Mutating a minibinder against a DUF2280 domain-containing protein

The target was a DUF2280 domain-containing protein from Pseudomonadota, possibly a single domain of a longer chain. Its binding site was largely helical, with nonpolar side chains lying among acidic and basic ones. The binder was a 64-residue minibinder with two helices joined by a loop.

Target sequence: MAALKDEVKLFIVNALACFDAPTQVSIAVKEEFGLDVSRQQVSCYDPNTYVGRNLSQKWRTIFEKTRTKFRATAEEIPIASKAFRLRGLGRLGSI

Starting binder sequence: SSEEEEELKKMVMKVMKKVFRLQKKKFKKAGLKDKKELQKFYKEMMKFAEENFEIFLKFEEEED

Folding the sequences together gives this model.
Amino acid sequence: MAALKDEVKLFIVNALACFDAPTQVSIAVKEEFGLDVSRQQVSCYDPNTYVGRNLSQKWRTIFEKTRTKFRATAEEIPIASKAFRLRGLGRLGSI
Amino acid sequence: SSEEEEELKKMVMKVMKKVFRLQKKKFKKAGLKDKKELQKFYKEMMKFAEENFEIFLKFEEEED
């Protein structure tokens, strides 16, 4: 597999920012782009993981802005807020 | 150039559509079947992508 194109990286970063698990992101990359990208490689795009701790400032900025907006949007929509909490974002890690 | 920037914007918006459609699928699987709420979520996130597309256009900083 060649190096990932920027559109695939953009997809991965933003999906992780929306609290998708690396395994789910890997599956979605296969569905959307036809590429086999391991969950370990996906995790490199999450700045909150050890393997992603050196993610460039540009990708980190994208991640942070998307995550902030996703969280805020989920809180404004009651049904989306419920699903957001059920997926574990508001569970042990948030308190 | 303006044409290159427009093509990059189209690519960014296409990718963000894929991302936010993925989120809609997740919410549906979690039992959120209210189409109006799902569409409201999708529209709000797409508005965000439109308002911030410039930060999504620069990809050069991944090289080591």
């Amino acid at each position: 597999m060649a190096a990932l194109k920027d559109e695939v990286k953009l997809f991965i970063v933003n999906a992780l920012a929306c609290f998708d698990a690396p395994t789910q992101v890997s599956i979605a990359v296969k569905e959307e782009f036809g590429l086999d990208v391991s969950r370990q490689q996906v995790s490199c795009y999450d700045p909150n993981t050890y393997v992603g701790r050196n993610l460039s400032q540009k990708w980190r900025t994208i991640f942070e802005k998307t995550r902030t907006k996703f969280r805020a949007t989920a809180e404004e929509i009651p049904i989306a807020s419920k699903a957001f909490r059920l997926r574990g974002l508001g569970r042990l890690g948030s308190i | 150039s303006s044409e290159e920037e427009e093509e990059l914007k189209k690519m960014v918006m296409k990718v963000m559509k894929k991302v936010f459609r993925l989120q809609k699928k997740k919410f549906k699987k979690a039992g959120l079947k209210d189409k109006k709420e799902l569409q409201k979520f999708y529209k709000e996130m797409m508005k965000f992508a439109e308002e911030n597309f410039e930060i999504f256009l620069k990809f050069e900083e991944e090289e080591d």

At the start, the binder's first helix ran past target residues E7, L10, F11 and D20, its loop met target I79 and A83, and its second helix lay along target T73, F70, K69 and I62. All structures and binding changes described here were computational predictions, not experimental observations. Each set of mutations was made on the best design so far and compared with it.

1. The binder mutations V19P and F48G greatly reduced predicted binding and were dropped. V19, in the first helix, had touched target F11 and N14, whereas proline touched F11 and A15. F48, in the second, had rested against target K65, T66 and K69, but glycine only grazed K69. Proline and glycine both tend to destabilize helices, so weakened helices, lost packing or both may have been responsible.

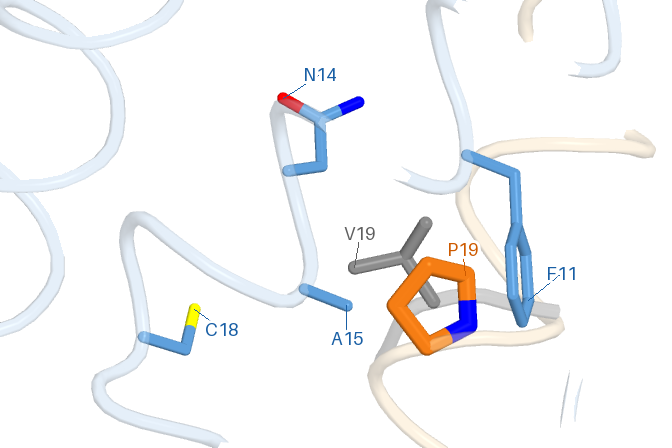
Binder mutation V19P, with the old side chain in gray, the new one in orange, and target F11, N14, A15 and C18 in blue. Each close-up shows one of several predicted models, with close polar atoms joined by dashes; a bond that most other predictions lack is treated as absent in the text.

2. With M16T and L32F, predicted binding was essentially unchanged. Threonine gave up the first-helix methionine's contact with target N14. In the loop, phenylalanine stayed against target I79 and exchanged A83 for K82, suggesting room for a larger nonpolar group. Neither mutation was kept.

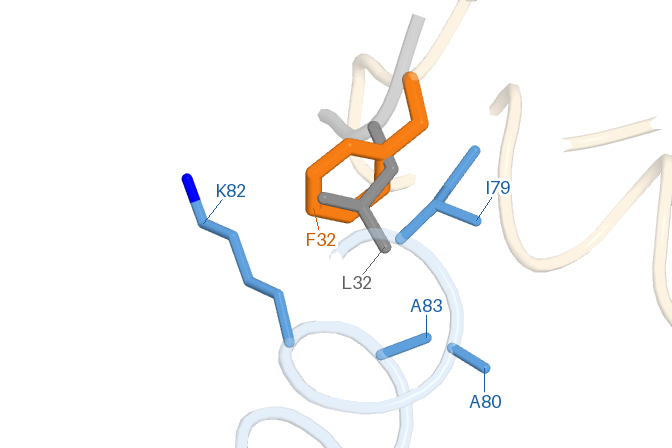
Binder mutation L32F beside target I79, A80, K82 and A83.

3. Pairing L32Y with I55L left computed binding about level. Tyrosine retained target I79 but lost A83. In the second helix, leucine preserved isoleucine's contacts with target I62 and K65 and added T61, a modest change for two side chains of equal size. The starting design remained the best so far.

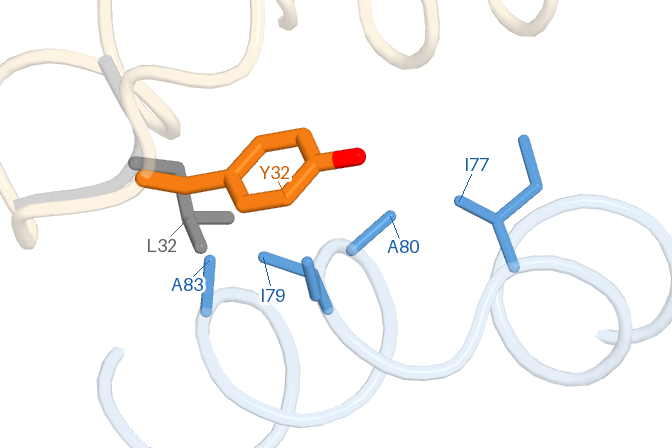
Binder mutation L32Y with target I77, I79, A80 and A83.

4. V15A and L32V made little difference to the modelled interaction and were set aside. Alanine, in the first helix, still touched target E7 and L10 but no longer F11, while valine in the loop held only target I79. Binder K18 moved its salt bridge from target E32 to E7. Both mutated positions appeared to tolerate a smaller nonpolar side chain.

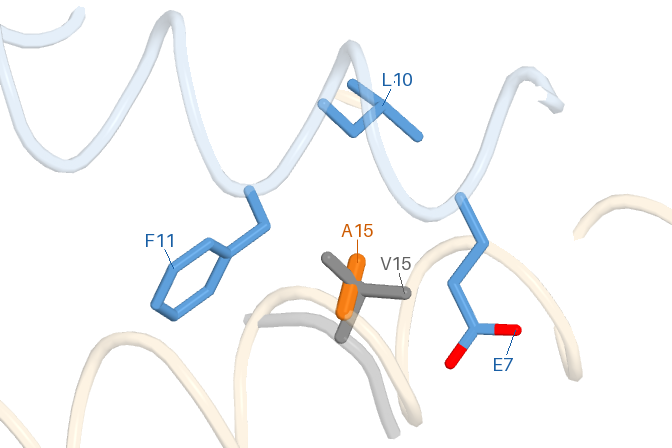
Binder mutation V15A near target E7, L10 and F11.

5. The design carrying Q23E and E44L was predicted to bind about as well as the start. Q23, in the first helix, had touched target C18 and F70 and hydrogen-bonded to D20; glutamate instead put a negative charge beside that aspartate. In the second helix, L44 kept target T73 but lost the salt bridge to K69. The contacts did not explain why these losses cost so little. Neither mutation was retained.

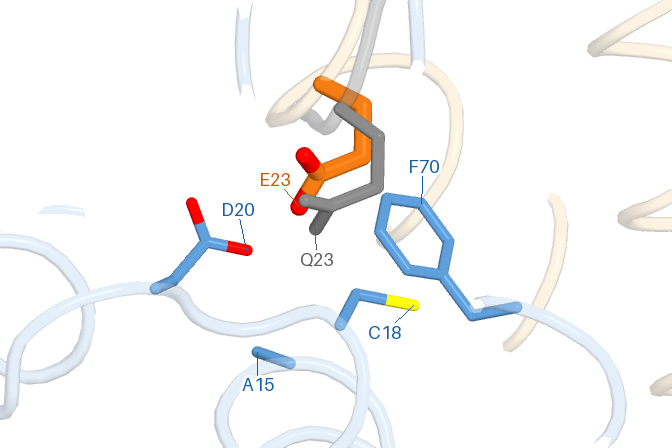
Binder mutation Q23E with target A15, C18, D20 and F70.

6. K26R and E62M improved predicted binding. Late in the first helix, arginine preserved lysine's salt bridge with target D20, hydrogen-bonded to the backbone of Q24 instead of C18, and no longer sat close to the positive R87. Its longer reach and extra hydrogen-bond donors may have suited this spot. Binder position 62 made no lasting target contact before or after, though an indirect effect could not be excluded. Both mutations were carried forward.

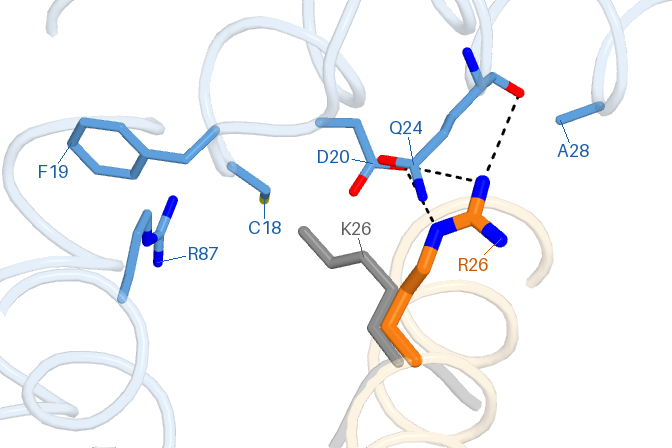
Binder mutation K26R among target C18, D20, Q24 and R87.

7. On this new background, F27L and F48L left the modelled interaction about as strong as before. At the end of the first helix, L27 traded target F70 and A80 for I79 while keeping A83. L48 held target T66 and K69 but lost K65. Neither aromatic ring seemed essential when a nonpolar group took its place. The pair was not adopted.

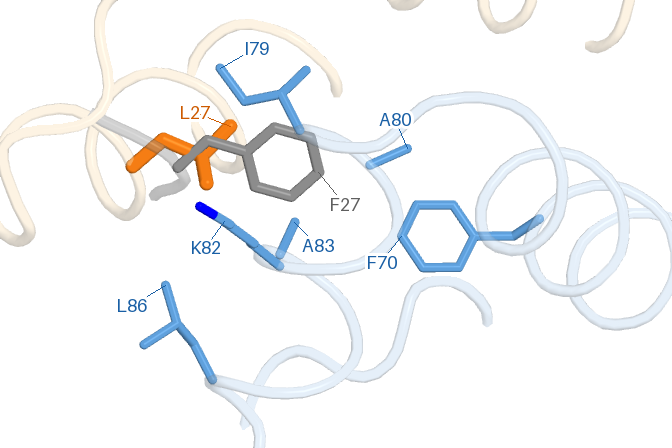
Binder mutation F27L beside target F70, I79, A80 and A83.

8. After V15H and I55E, computed binding went down sharply, and both were discarded. Histidine lost valine's contact with target L10, reaching F33 and hydrogen-bonding to E32 instead. E55 formed a salt bridge with target K65, against which isoleucine had packed. The new polar bonds may have been poor compensation for nonpolar packing, since polar groups must shed water to enter an interface, but the two effects were not separated.

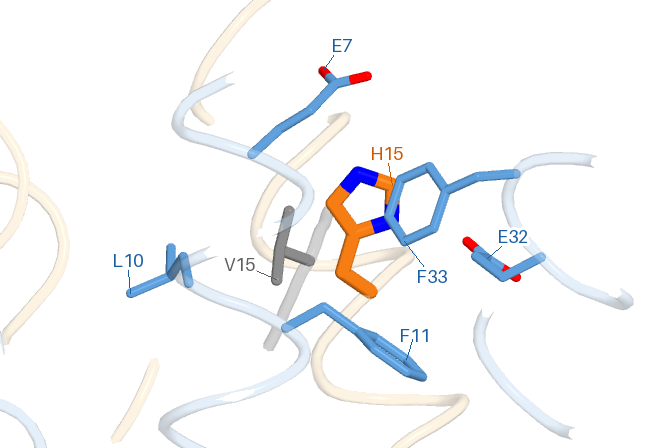
Binder mutation V15H with target E7, L10, F11, E32 and F33.

9. Q23E, now combined with D64Y, was expected to hurt binding and was again left behind. Glutamate gained a salt bridge with target R87 but replaced glutamine's hydrogen bond to D20 with a like-charge approach. The binder's last residue had no stable target contact in either form. Repulsion was a plausible cause, yet design 5 had tolerated Q23E, so the partner mutation or the changed background probably mattered too.

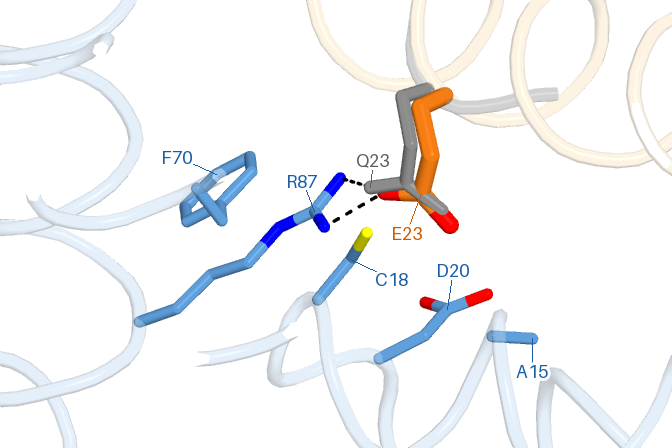
Binder mutation Q23E near target C18, D20, F70 and R87.

10. K14N with F48L produced no clear change in predicted binding. Neither lysine nor asparagine at first-helix position 14 engaged the target consistently. Leucine touched target K65, T66 and K69 just as phenylalanine had, again suggesting that the ring was dispensable. Design 6 remained the best so far.

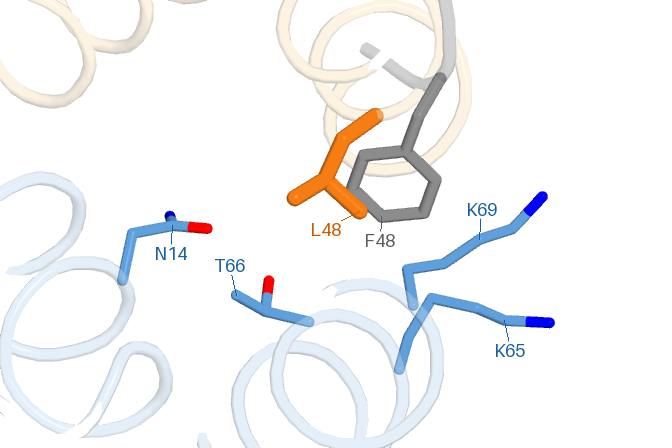
Binder mutation F48L with target N14, K65, T66 and K69.

11. With K18Y and F56I, the modelled interaction got much weaker. K18, in the first helix, had lain against target F11 and formed a salt bridge with E32. Tyrosine kept F11 but lost the bridge, touching target A15 and A28 and hydrogen-bonding to D20. I56, in the second helix, retained target L10 and I62. The binder also shifted, and its V12 and V15 left target L10, so the damage may have involved the wider fit. Both mutations were rejected.

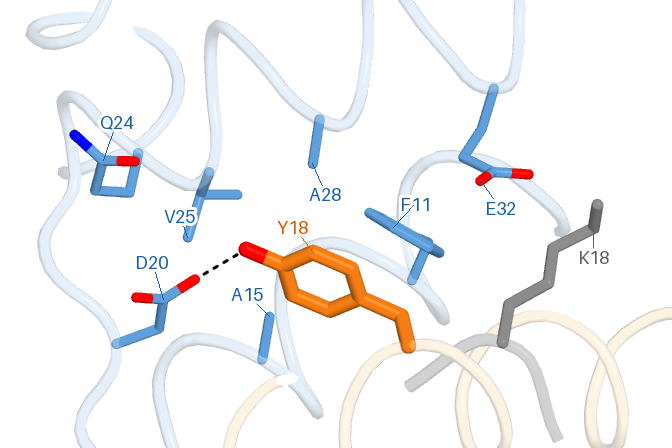
Binder mutation K18Y among target F11, A15, D20, A28 and E32.

12. K40R and I55V were expected neither to help nor to hurt appreciably. Both second-helix positions kept their partners, with arginine against target I77 and valine against target K65. These conservative exchanges apparently preserved the local chemistry, and the best design so far stood.

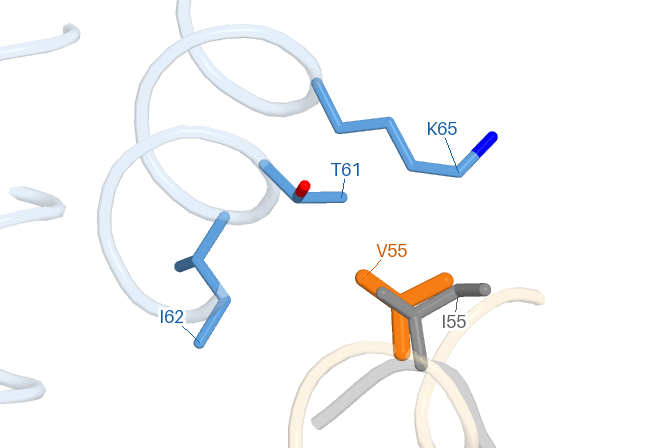
Binder mutation I55V beside target T61, I62 and K65.

13. A30S and L32N reduced predicted binding and were not kept. S30, at the end of the first helix, gained contact with target K82, including a backbone hydrogen bond. L32 had touched target I79, K82 and A83, whereas asparagine touched only I79. Tyrosine and valine had been tolerated with that same lone partner, so asparagine's greater polarity was a likelier cause than lost contacts, although serine may also have weakened the helix.

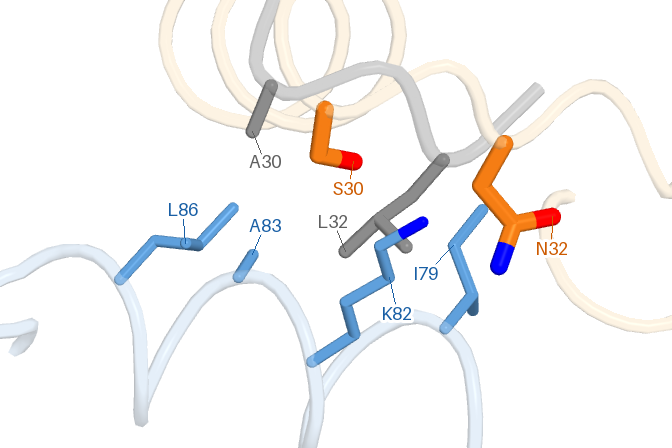
Binder mutations L32N and A30S with target I79, K82, A83 and L86.

14. Following V19T and L32V, computed binding stayed roughly the same, and neither was taken forward. Threonine kept target N14 but lost F11, and valine in the loop merely brushed target A80. Threonine resembles valine in shape and retains the backbone hydrogen-bond donor that proline lacks, which may partly explain the contrast with design 1.

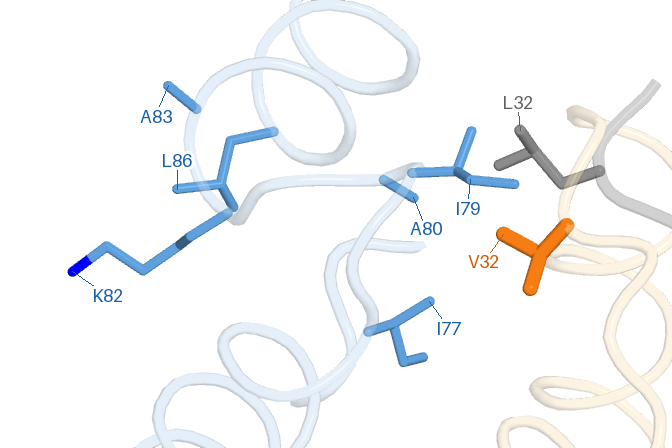
Binder mutation L32V near target I79, A80, K82 and A83.

15. K14R and F48I made the modelled interaction stronger. Arginine formed a salt bridge with target E7, where lysine had found no regular partner. Isoleucine kept target T66 and K69 and exchanged K65 for the nonpolar F70. Asparagine and leucine at these positions had made neither new contact in design 10, so either could have contributed. Both mutations were carried forward.

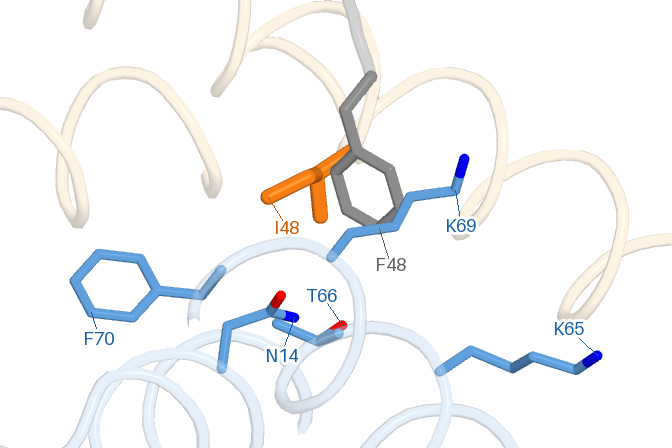
Binder mutation F48I with target N14, K65, T66, K69 and F70.

16. When L22N and K25N were introduced into the first helix, computed binding went down. L22 had packed against target D20 and A28, whereas asparagine offered only a hydrogen bond to D20. N25 lost lysine's salt bridge with target E31. Short, neutral amides apparently could not replace this combination of packing and charge pairing, and the mutations were dropped.

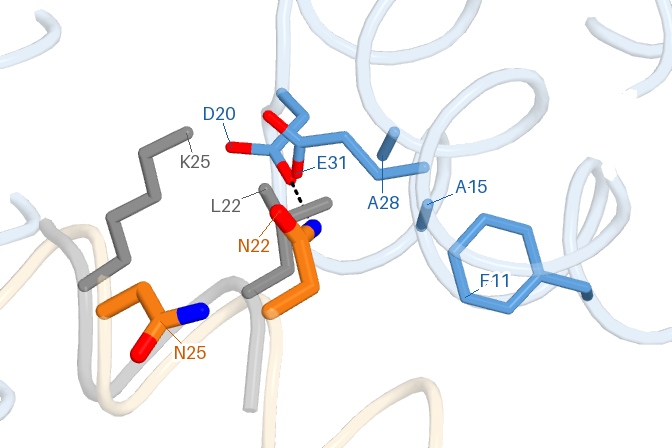
Binder mutations L22N and K25N beside target D20, A28 and E31.

Design 15 was the best overall. It carried K14R, K26R, F48I and E62M, and its predicted binding was greatly improved over the start, with a confidently modelled interface.

Final binder sequence: SSEEEEELKKMVMRVMKKVFRLQKKRFKKAGLKDKKELQKFYKEMMKIAEENFEIFLKFEEMED

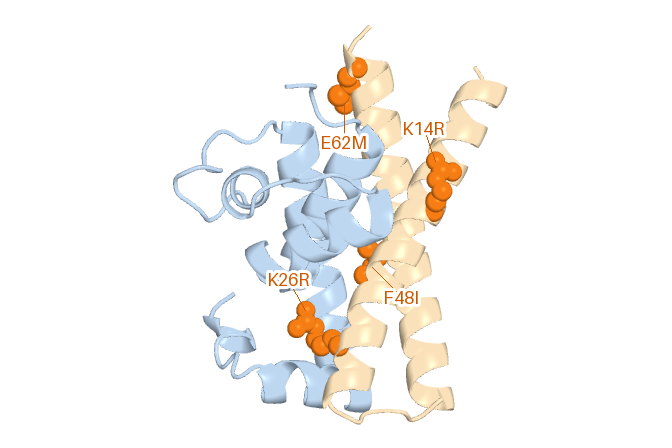
The whole final complex, with the target in pale blue, the binder in pale orange and the side chains that differ from the start as orange spheres.

The predictions favored a binder with nonpolar packing flanked by complementary charges. On the first helix, M11, V12, V15 and V19 covered the patch around target L10 and F11, and L22 met target A28. Long basic side chains suited the surrounding acids: binder R14 paired with target E7, binder K18 and R21 with target E32, binder K25 with target E31, and binder R26 with target D20. Neutral Q23 was the safer binder residue beside that aspartate.

Binder F27 and L32 supplied hydrophobic contact with target I79 and A83, binder F41, M45 and I48 gathered around target F70, and binder I55 lay against target I62. Positions 27, 32, 48 and 55 accepted other largely hydrophobic side chains. Because mutations came in pairs, the warnings applied to combinations. The predictions disfavored proline and glycine at helical positions 19 and 48, polar or charged residues at 15 and 55, tyrosine at 18 with isoleucine at 56, serine at 30 with asparagine at 32, and asparagines at 22 and 25, even where new hydrogen bonds formed.